# Fitting a nanobody to a strand edge and helical face of FabA/FabZ

This site on the beta-hydroxyacyl-(acyl-carrier-protein) dehydratase FabA/FabZ from Desulfomicrobium poses a mixed chemical problem. An exposed strand offers backbone hydrogen bonds, the helix beside it offers nonpolar surface, and acidic residues lie around the rim. A binder has to accommodate them all in one orientation. Every structure and outcome here is a computational prediction, with no assay behind it.

Target sequence: MDLSLVSKDPLRLSVSFDRADACFNGHFPGNPVVPGSLIAGLCMQVIADHRGCRGPLRIHRFSFSRFASPGTYALGIEEQGETYLCTLRREGAIFAQGRITP

Starting nanobody (VHH): QWQLVESGGGLVQAGGSLRLSCTASGFTISNYDMGWYRQTAGNEREWVALILIGTFISYADSVKGRFTISRDNAKNTVYLQMNSLKPEDTAVYYCTAMRLSEDGDGEYYWGQGTPVTVSS

Residues are numbered sequentially along each chain, without an antibody scheme. In the starting design, CDR3 residues G104, G106 and Y108 pair their backbones with the target between L57 and F62. CDR2 lies over target C23, P35 and L38, CDR1 reaches target S37, and the framework meets the helix around target Q45 and D49. Every swap is in the binder, and each trial is built on and compared with the current lead, the best design so far.

## 1. Y108F

In CDR3, Y108 rests against target M44 and L57 and shares a backbone hydrogen bond with L57. Y108F removes only its hydroxyl.

The swap is strongly disfavored by the calculation, which finds no reliable pose. The old contacts do not explain so large a loss, since phenylalanine retains both ring and backbone. The starting design remains the current lead.

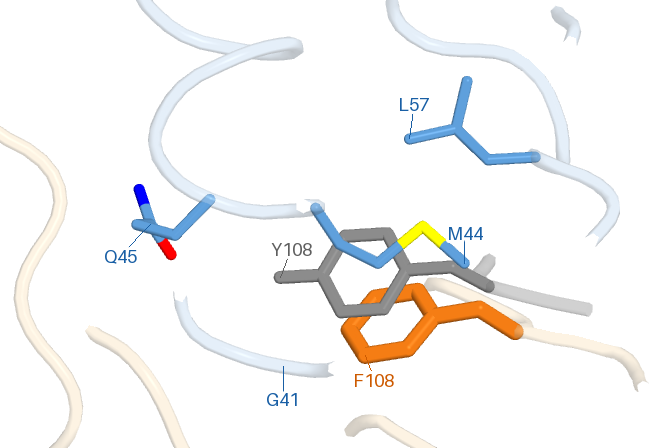
Y108F beside target G41, M44, Q45 and L57, with the old side chain in gray, the new one in orange and target residues in blue. These views use one predicted model apiece and draw its polar contacts as dashes; the text follows the consensus of the predictions, so the two can differ.

## 2. E107I

E107I replaces a CDR3 glutamate that only grazes target M44, L57, R58 and I59.

This is predicted to improve binding, and the variant becomes the current lead. I107 now packs against target P56. Elsewhere, target D18 gains a salt bridge with binder K64 but sits near the like charge of binder D61, and binder F56 loses target H27. Isoleucine probably helps by adding nonpolar contact, and its branched side chain may suit an extended backbone.

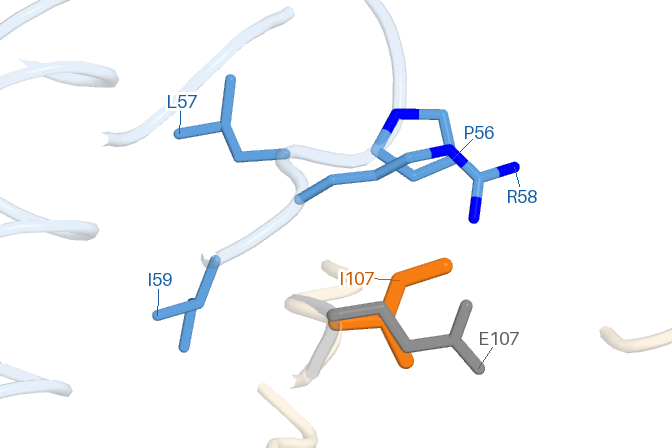
E107I alongside target P56, L57, R58 and I59.

## 3. S58E

In the current lead, S58 of CDR2 hydrogen-bonds to target D21. S58E makes it longer and negatively charged.

The swap is predicted to be deleterious and is not kept. E58 lies against target D21 and C23, while binder Y108 gains a hydrogen bond to target Q45. In this pose, the likely cost is trading a hydrogen bond to D21 for repulsion between carboxylates.

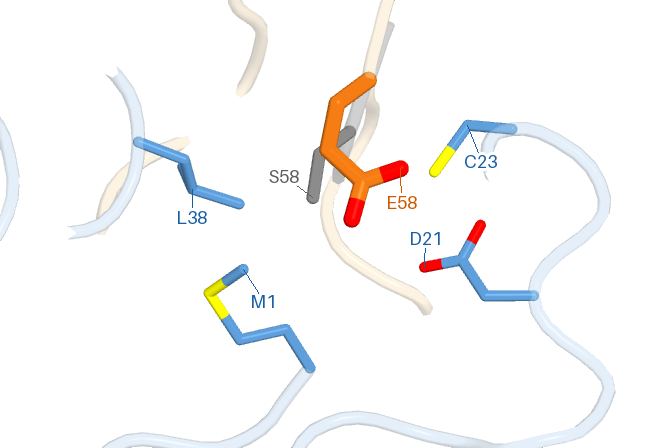
S58E with target M1, D21, C23 and L38.

## 4. M98F, E102P, D105E and I107E

These swaps all fall in CDR3. M98 covers target S37, A40, G41 and I59, while E102 has no stable partner. D105 hydrogen-bonds to the backbone of target R61, and I107 touches target P56.

The set is predicted to be severely damaging, with no dependable placement on the target, and is dropped. A rigid ring at 98 may crowd the helix, and I107E undoes an earlier gain, but the individual effects cannot be separated.

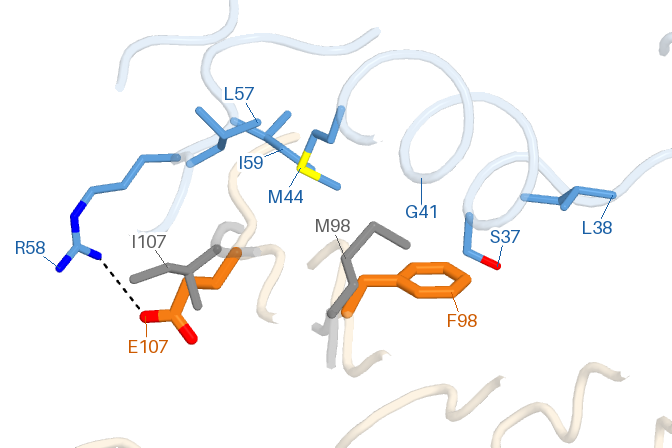
M98F and I107E near target S37, G41, M44, L57 and I59.

## 5. F56Y and G104F

F56Y adds a hydroxyl to the CDR2 ring lying on target A22, C23 and P35. G104F adds a ring where the CDR3 backbone bonds to target R61 and F62.

Together they are predicted to impair binding greatly, and the current lead stands. No well-defined complex emerges. Losing glycine may hinder the backbone shape needed for pairing, though the tyrosine could also contribute.

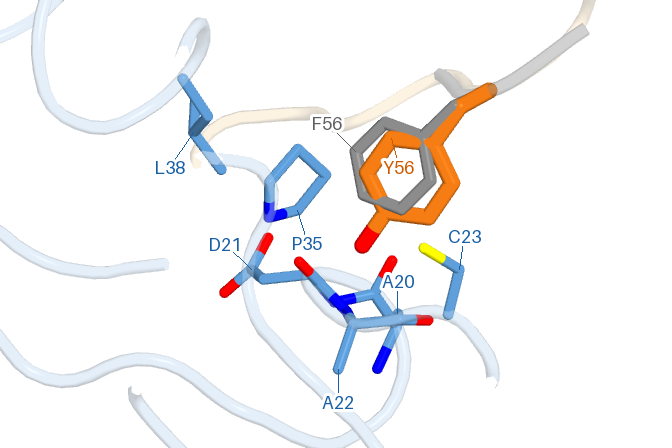
F56Y, laid onto the earlier design's pose, near target A22, C23 and P35.

## 6. L52T, F56L, S58K and L100Y

In CDR2, L52 touches target P35, F56 covers target A22, C23 and P35, and S58 bonds to target D21. L100 in CDR3 meets target I59 and F64.

This combination is heavily disfavored by the calculation and is discarded, its pose unresolved. Smaller side chains at 52 and 56 could thin the packing over P35, and tyrosine may be too bulky at 100. Any attraction between binder K58 and target D21 cannot be judged.

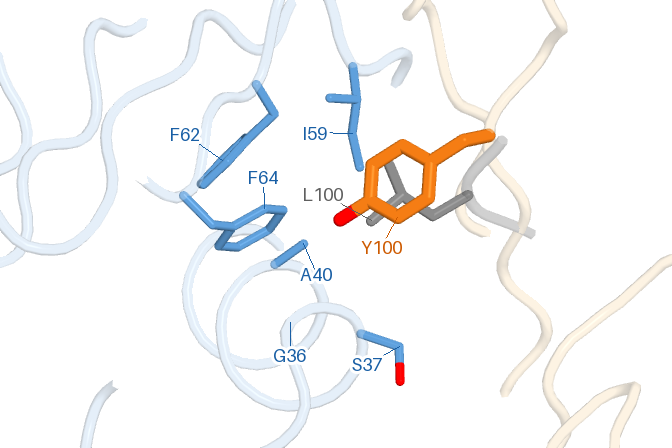
L100Y among target S37, A40, I59, F62 and F64.

## 7. F56G, M98H, G104Y and Y108F

F56G strips the ring from the target's C23 and P35 patch, and M98H puts a polar ring where methionine meets target A40 and I59. G104Y and Y108F alter residues that pair with the target strand, with Y108 also touching target M44 and Q45.

The result is predicted to be highly deleterious and is not carried forward. The binder has no convincing orientation. Lost nonpolar packing and a distorted CDR3 are both plausible causes.

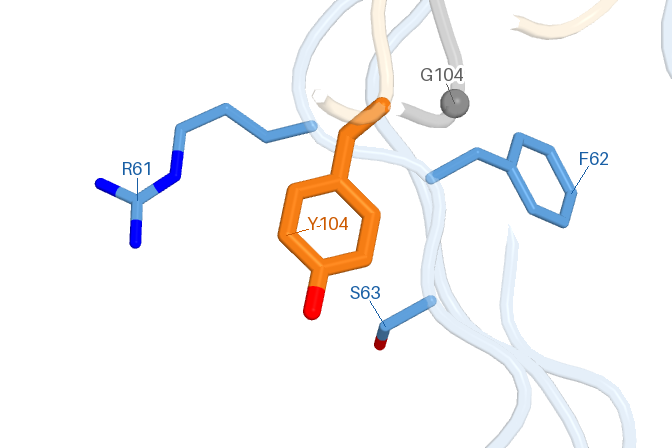
G104Y next to target R61, F62 and S63.

## 8. D33G, F56L, G104P and Y108N

D33G removes the CDR1 side chain that hydrogen-bonds to target S37. F56L and Y108N take rings away from target P35 and M44, respectively, and G104P constrains the backbone facing target R61 and F62.

These swaps are predicted to impair binding sharply, leaving no trustworthy pose, and none is kept. Proline lacks an amide hydrogen and generally pairs poorly in strands, but it is only one of several suspects.

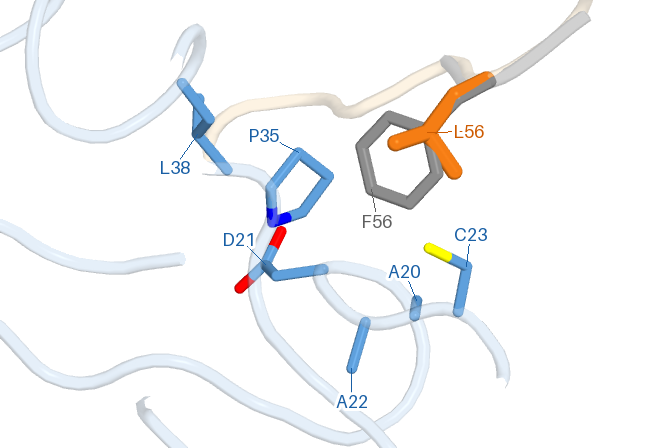
F56L, placed on the earlier design's pose, beside target A22, C23, P35 and L38.

## 9. L52Y

L52Y puts a larger, aromatic side chain in place of the CDR2 leucine resting on target P35.

The change is disfavored by the calculation, so leucine stays. Y52 merely brushes target P35 and S37. Binder F56 regains target H27, but binder K64 loses its salt bridge to target D18 and binder M98 loses target A40. The ring seems to disturb the wider fit without earning useful contact of its own.

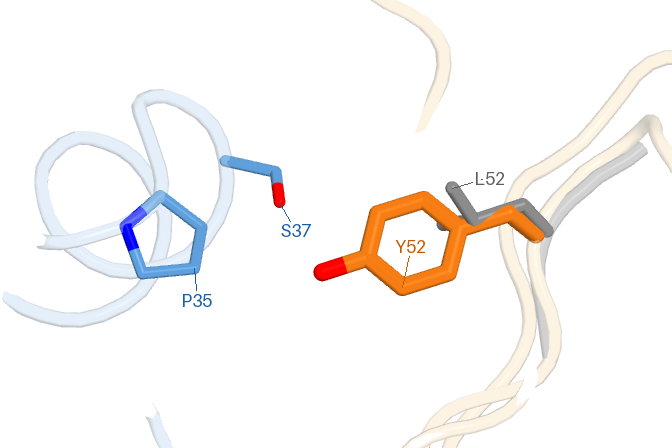
L52Y near target P35 and S37, with the old binder laid onto the new pose.

## 10. F56I, L100E, D105T and G106A

F56 and L100 supply nonpolar contact, the first around target P35 and the second with target I59 and F64. D105 bonds to the backbone of target R61, and G106 pairs with target I59.

Swapping them together is predicted to be very damaging, and the current lead is unchanged. No clear binding mode remains. Burying a charge at 100 is probably costly, and a methyl at 106 might crowd the paired strands, but neither is tested alone.

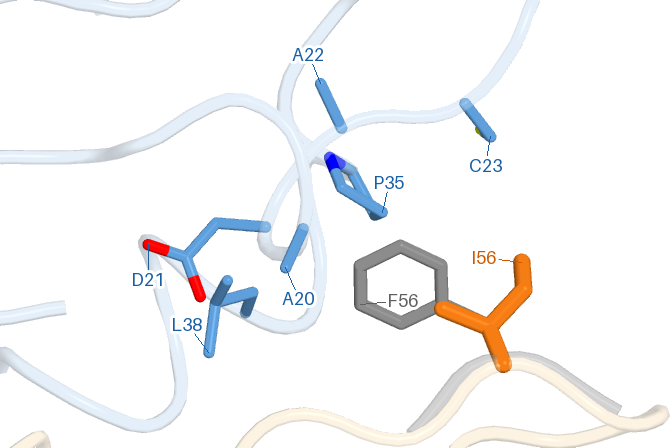
F56I, superimposed on the earlier design's pose, with target A22, C23 and P35.

## 11. D33G and D105T

Both swaps remove hydrogen-bonding aspartates: D33 reaches target S37, and D105 the backbone of target R61.

The pair is strongly disfavored by the calculation and is set aside, with no reliable complex to inspect. These polar contacts may help position CDR1 and CDR3, although this trial cannot say which matters more.

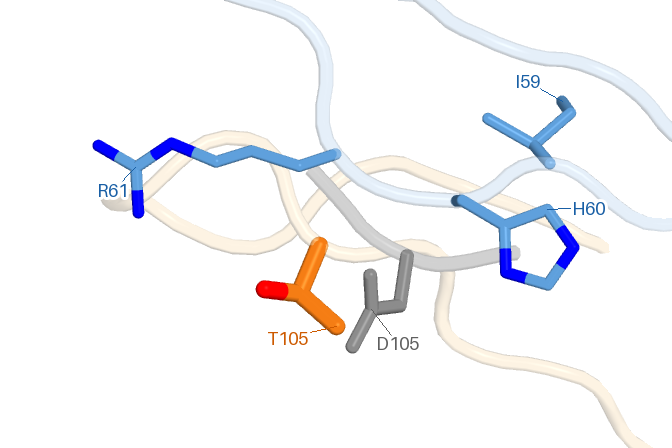
D105T beside target I59, H60 and R61.

## 12. S58E, M98L, L100I and Y108F

S58E changes the serine bonded to target D21. In CDR3, M98L reshapes the contact with target S37, A40, G41 and I59, L100I that with target I59 and F64, and Y108F that with target M44 and Q45.

The combination is predicted to be beneficial and becomes the current lead. The pose shifts: L98 sits on target S37 and A40, I100 meets target I59 and F62, and F108 packs against target M44, Q45 and L57, keeping its backbone bond. E58 only skims target A20 and A22.

In the framework, Q39 gains a hydrogen bond to target D49, and E44 reaches target L3 while nearing the like charge of D49. Binder L52 loses target P35, and binder K64 loses its salt bridge to target D18.

S58E and Y108F were each disfavored alone, so their effects appear to depend on context. The shift may spare E58 its repulsion from target D21, but no single swap can take the credit.

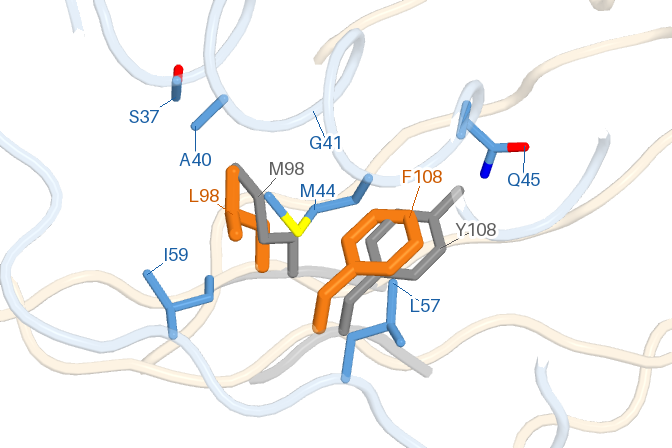
Y108F and M98L against target S37, A40, M44, Q45 and L57.

## 13. Y32F

Y32F removes the hydroxyl from a CDR1 residue with no persistent target contact.

The swap is favored by the calculation and joins the current lead. F32 makes no lasting contact either, so the interface does not explain the gain. An effect on the loop that presents binder D33 is possible.

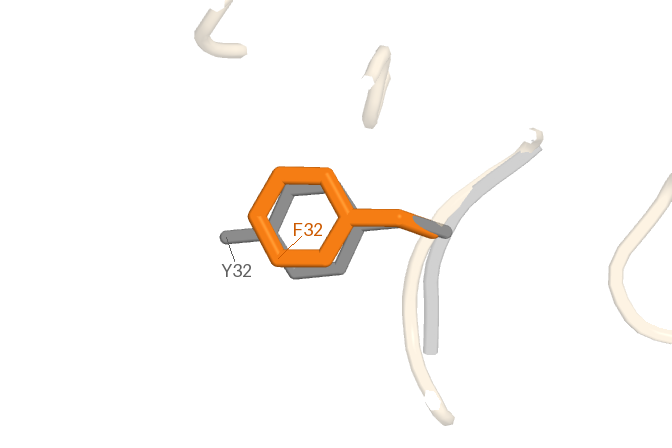
Y32F, with no target residue close enough to be drawn.

## 14. D33Y and G104L

D33 touches and hydrogen-bonds to target S37, while G104 pairs with target R61 and F62. Both swaps add bulk.

They are predicted to be strongly deleterious and are dropped, as the binder finds no settled position. Every variant replacing G104 has fared this way, which suggests a need for glycine, but each also carries other swaps.

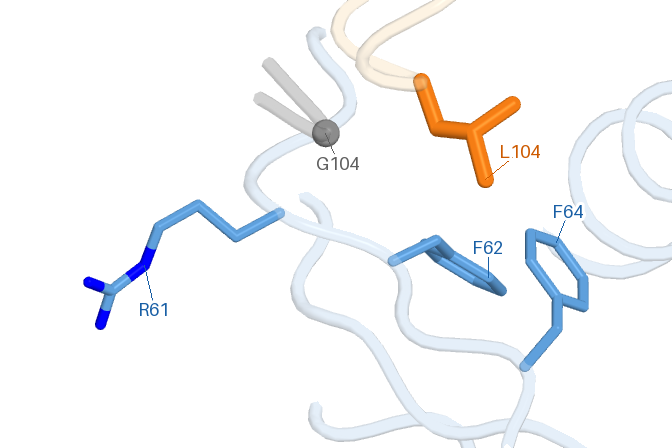
G104L near target R61, F62 and F64.

## 15. L50F, E58R, Y59K and Y109S

In CDR2, L50 contacts target L38, E58 lightly touches target A20 and A22, and Y59 has no regular partner. Y109 in CDR3 lies on target P56.

This set is predicted to impair binding severely and is not adopted. Its pose is uncertain. Crowding at 50 or losing the ring at 109 may outweigh any benefit of positive charge near the acidic rim.

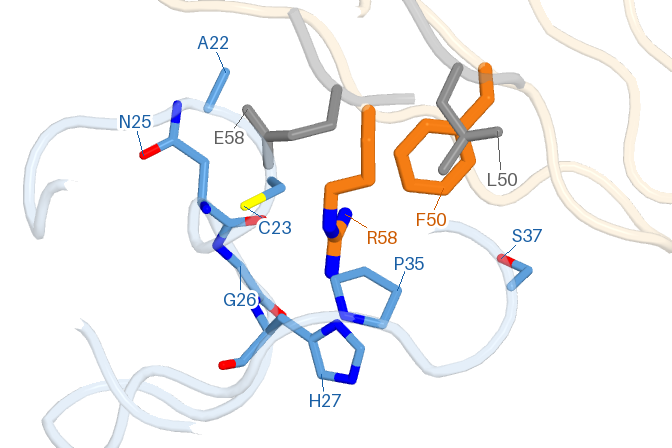
E58R and L50F with target A22, C23, H27, P35 and S37.

## 16. D103G

D103G removes a CDR3 carboxylate from a position in marginal contact with target R61.

The swap is predicted to be neutral, so the current lead keeps aspartate. G103 is similarly peripheral, and binder L50 picks up contact with target S37. The aspartate apparently contributes little, despite the nearby arginine.

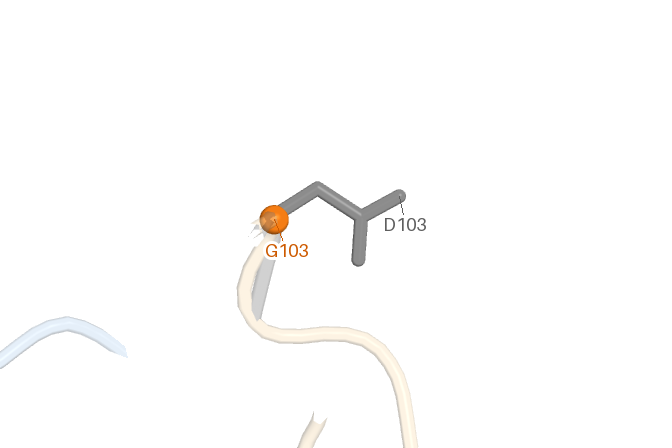
D103G, with no target residue near enough to appear.

## 17. F32Y and I107T

F32Y restores a hydroxyl at a position without steady target contact. I107T makes the side chain on target P56 smaller and more polar.

The pair is predicted to be highly damaging, gives no credible pose and is discarded. Because the design from trial 12 docks with Y32 and differs from this one only at 107, suspicion falls mainly on threonine. It is branched like isoleucine, so branching alone seems insufficient.

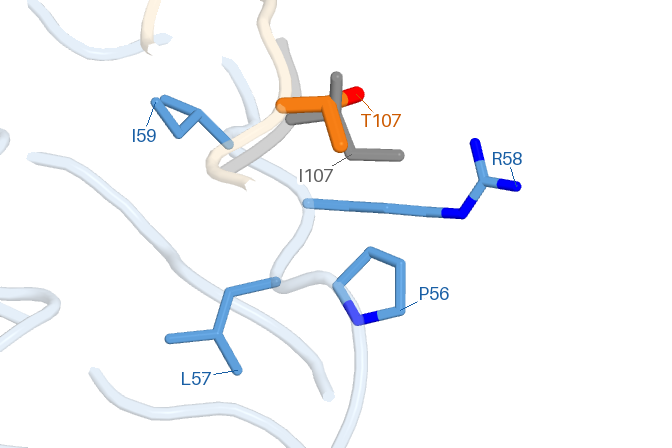
I107T alongside target P56, L57, R58 and I59.

## 18. D105G

D105G removes the side chain of the CDR3 residue that hydrogen-bonds to the backbone of target R61.

This single swap is heavily disfavored by the calculation, and aspartate stays. No secure docking remains. D105 probably anchors the loop at the strand edge, a reading consistent with the glutamate and threonine variants, although those carried other swaps.

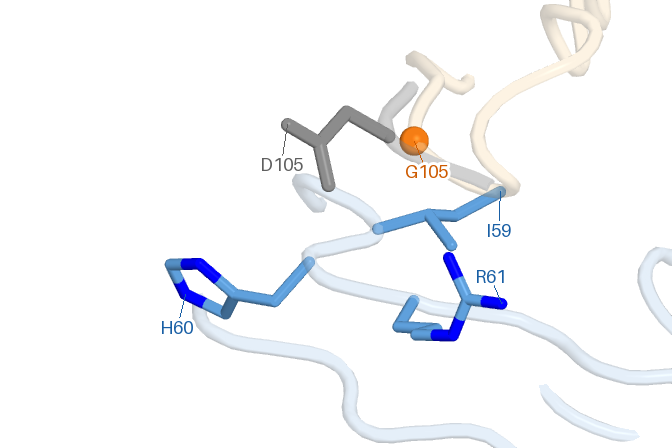
D105G beside target I59, H60 and R61.

## 19. M34V and D103G

M34V shortens a CDR1 residue with no consistent target contact, and D103G again trims the residue that grazes target R61.

The pair is predicted to be advantageous and becomes the current lead. Neither position gains contacts. Since D103G alone was neutral, the benefit probably comes from M34V or from the two together, perhaps through the nanobody's internal packing.

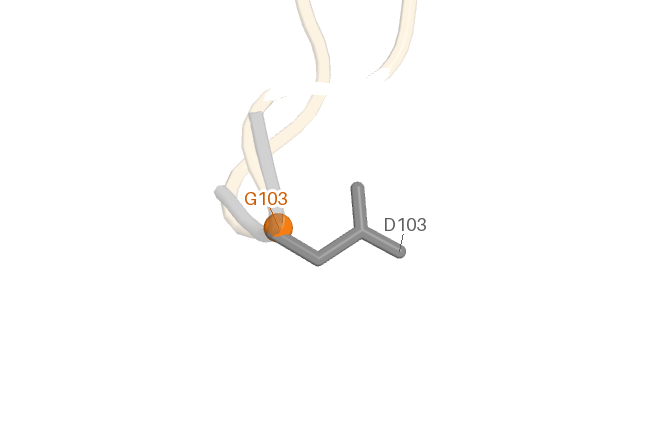
D103G, shown without target residues because none is close enough.

## The best design and what the target wants

The design from trial 19 is the best overall and is strongly favored by the calculation over the start, with a confidently predicted interface. It carries Y32F, M34V, S58E, M98L, L100I, D103G, E107I and Y108F.

Final sequence: QWQLVESGGGLVQAGGSLRLSCTASGFTISNFDVGWYRQTAGNEREWVALILIGTFIEYADSVKGRFTISRDNAKNTVYLQMNSLKPEDTAVYYCTALRISEGGDGIFYWGQGTPVTVSS

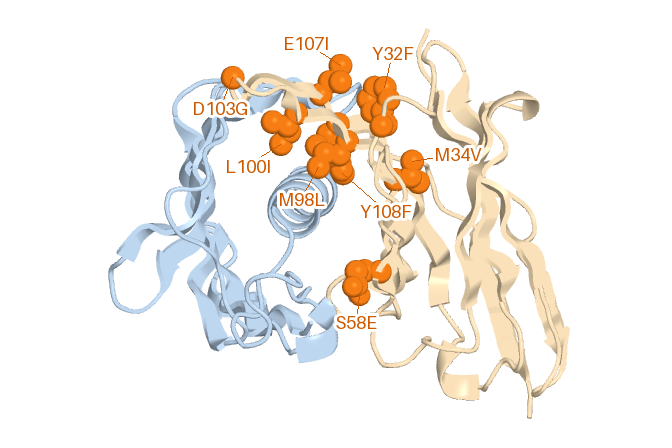
The whole final complex, with the target in pale blue, the binder in pale orange and side chains that differ from the start as orange spheres.

The predictions favor a CDR3 that pairs with the target backbone from L57 to F62 through binder positions 104, 106 and 108, supported by aspartate at 105. Glycine is the safer choice at 104 and 106, though that evidence comes from combined swaps. Around this pairing they favor medium-sized aliphatic side chains at 98 and 100, isoleucine at 107 against target P56, and an aromatic ring at 108 over target M44 and L57. Whether that ring can lose its hydroxyl depends on the accompanying swaps.

The rest of the favored interface keeps binder D33 on target S37, L50 on target L38, F56 over target C23 and P35, and Y109 and W110 around target P56. Framework Q39 and R45 give target D49 polar partners. Binder F32 and V34 appear to help indirectly.

The predictions argue against removing D105, placing threonine at 107 or tyrosine at 52, and pressing a carboxylate against target D21. More tentatively, they discourage rings at 98 and 100 or a charge at 100. They favor modest reshaping of nonpolar side chains around an intact strand pairing.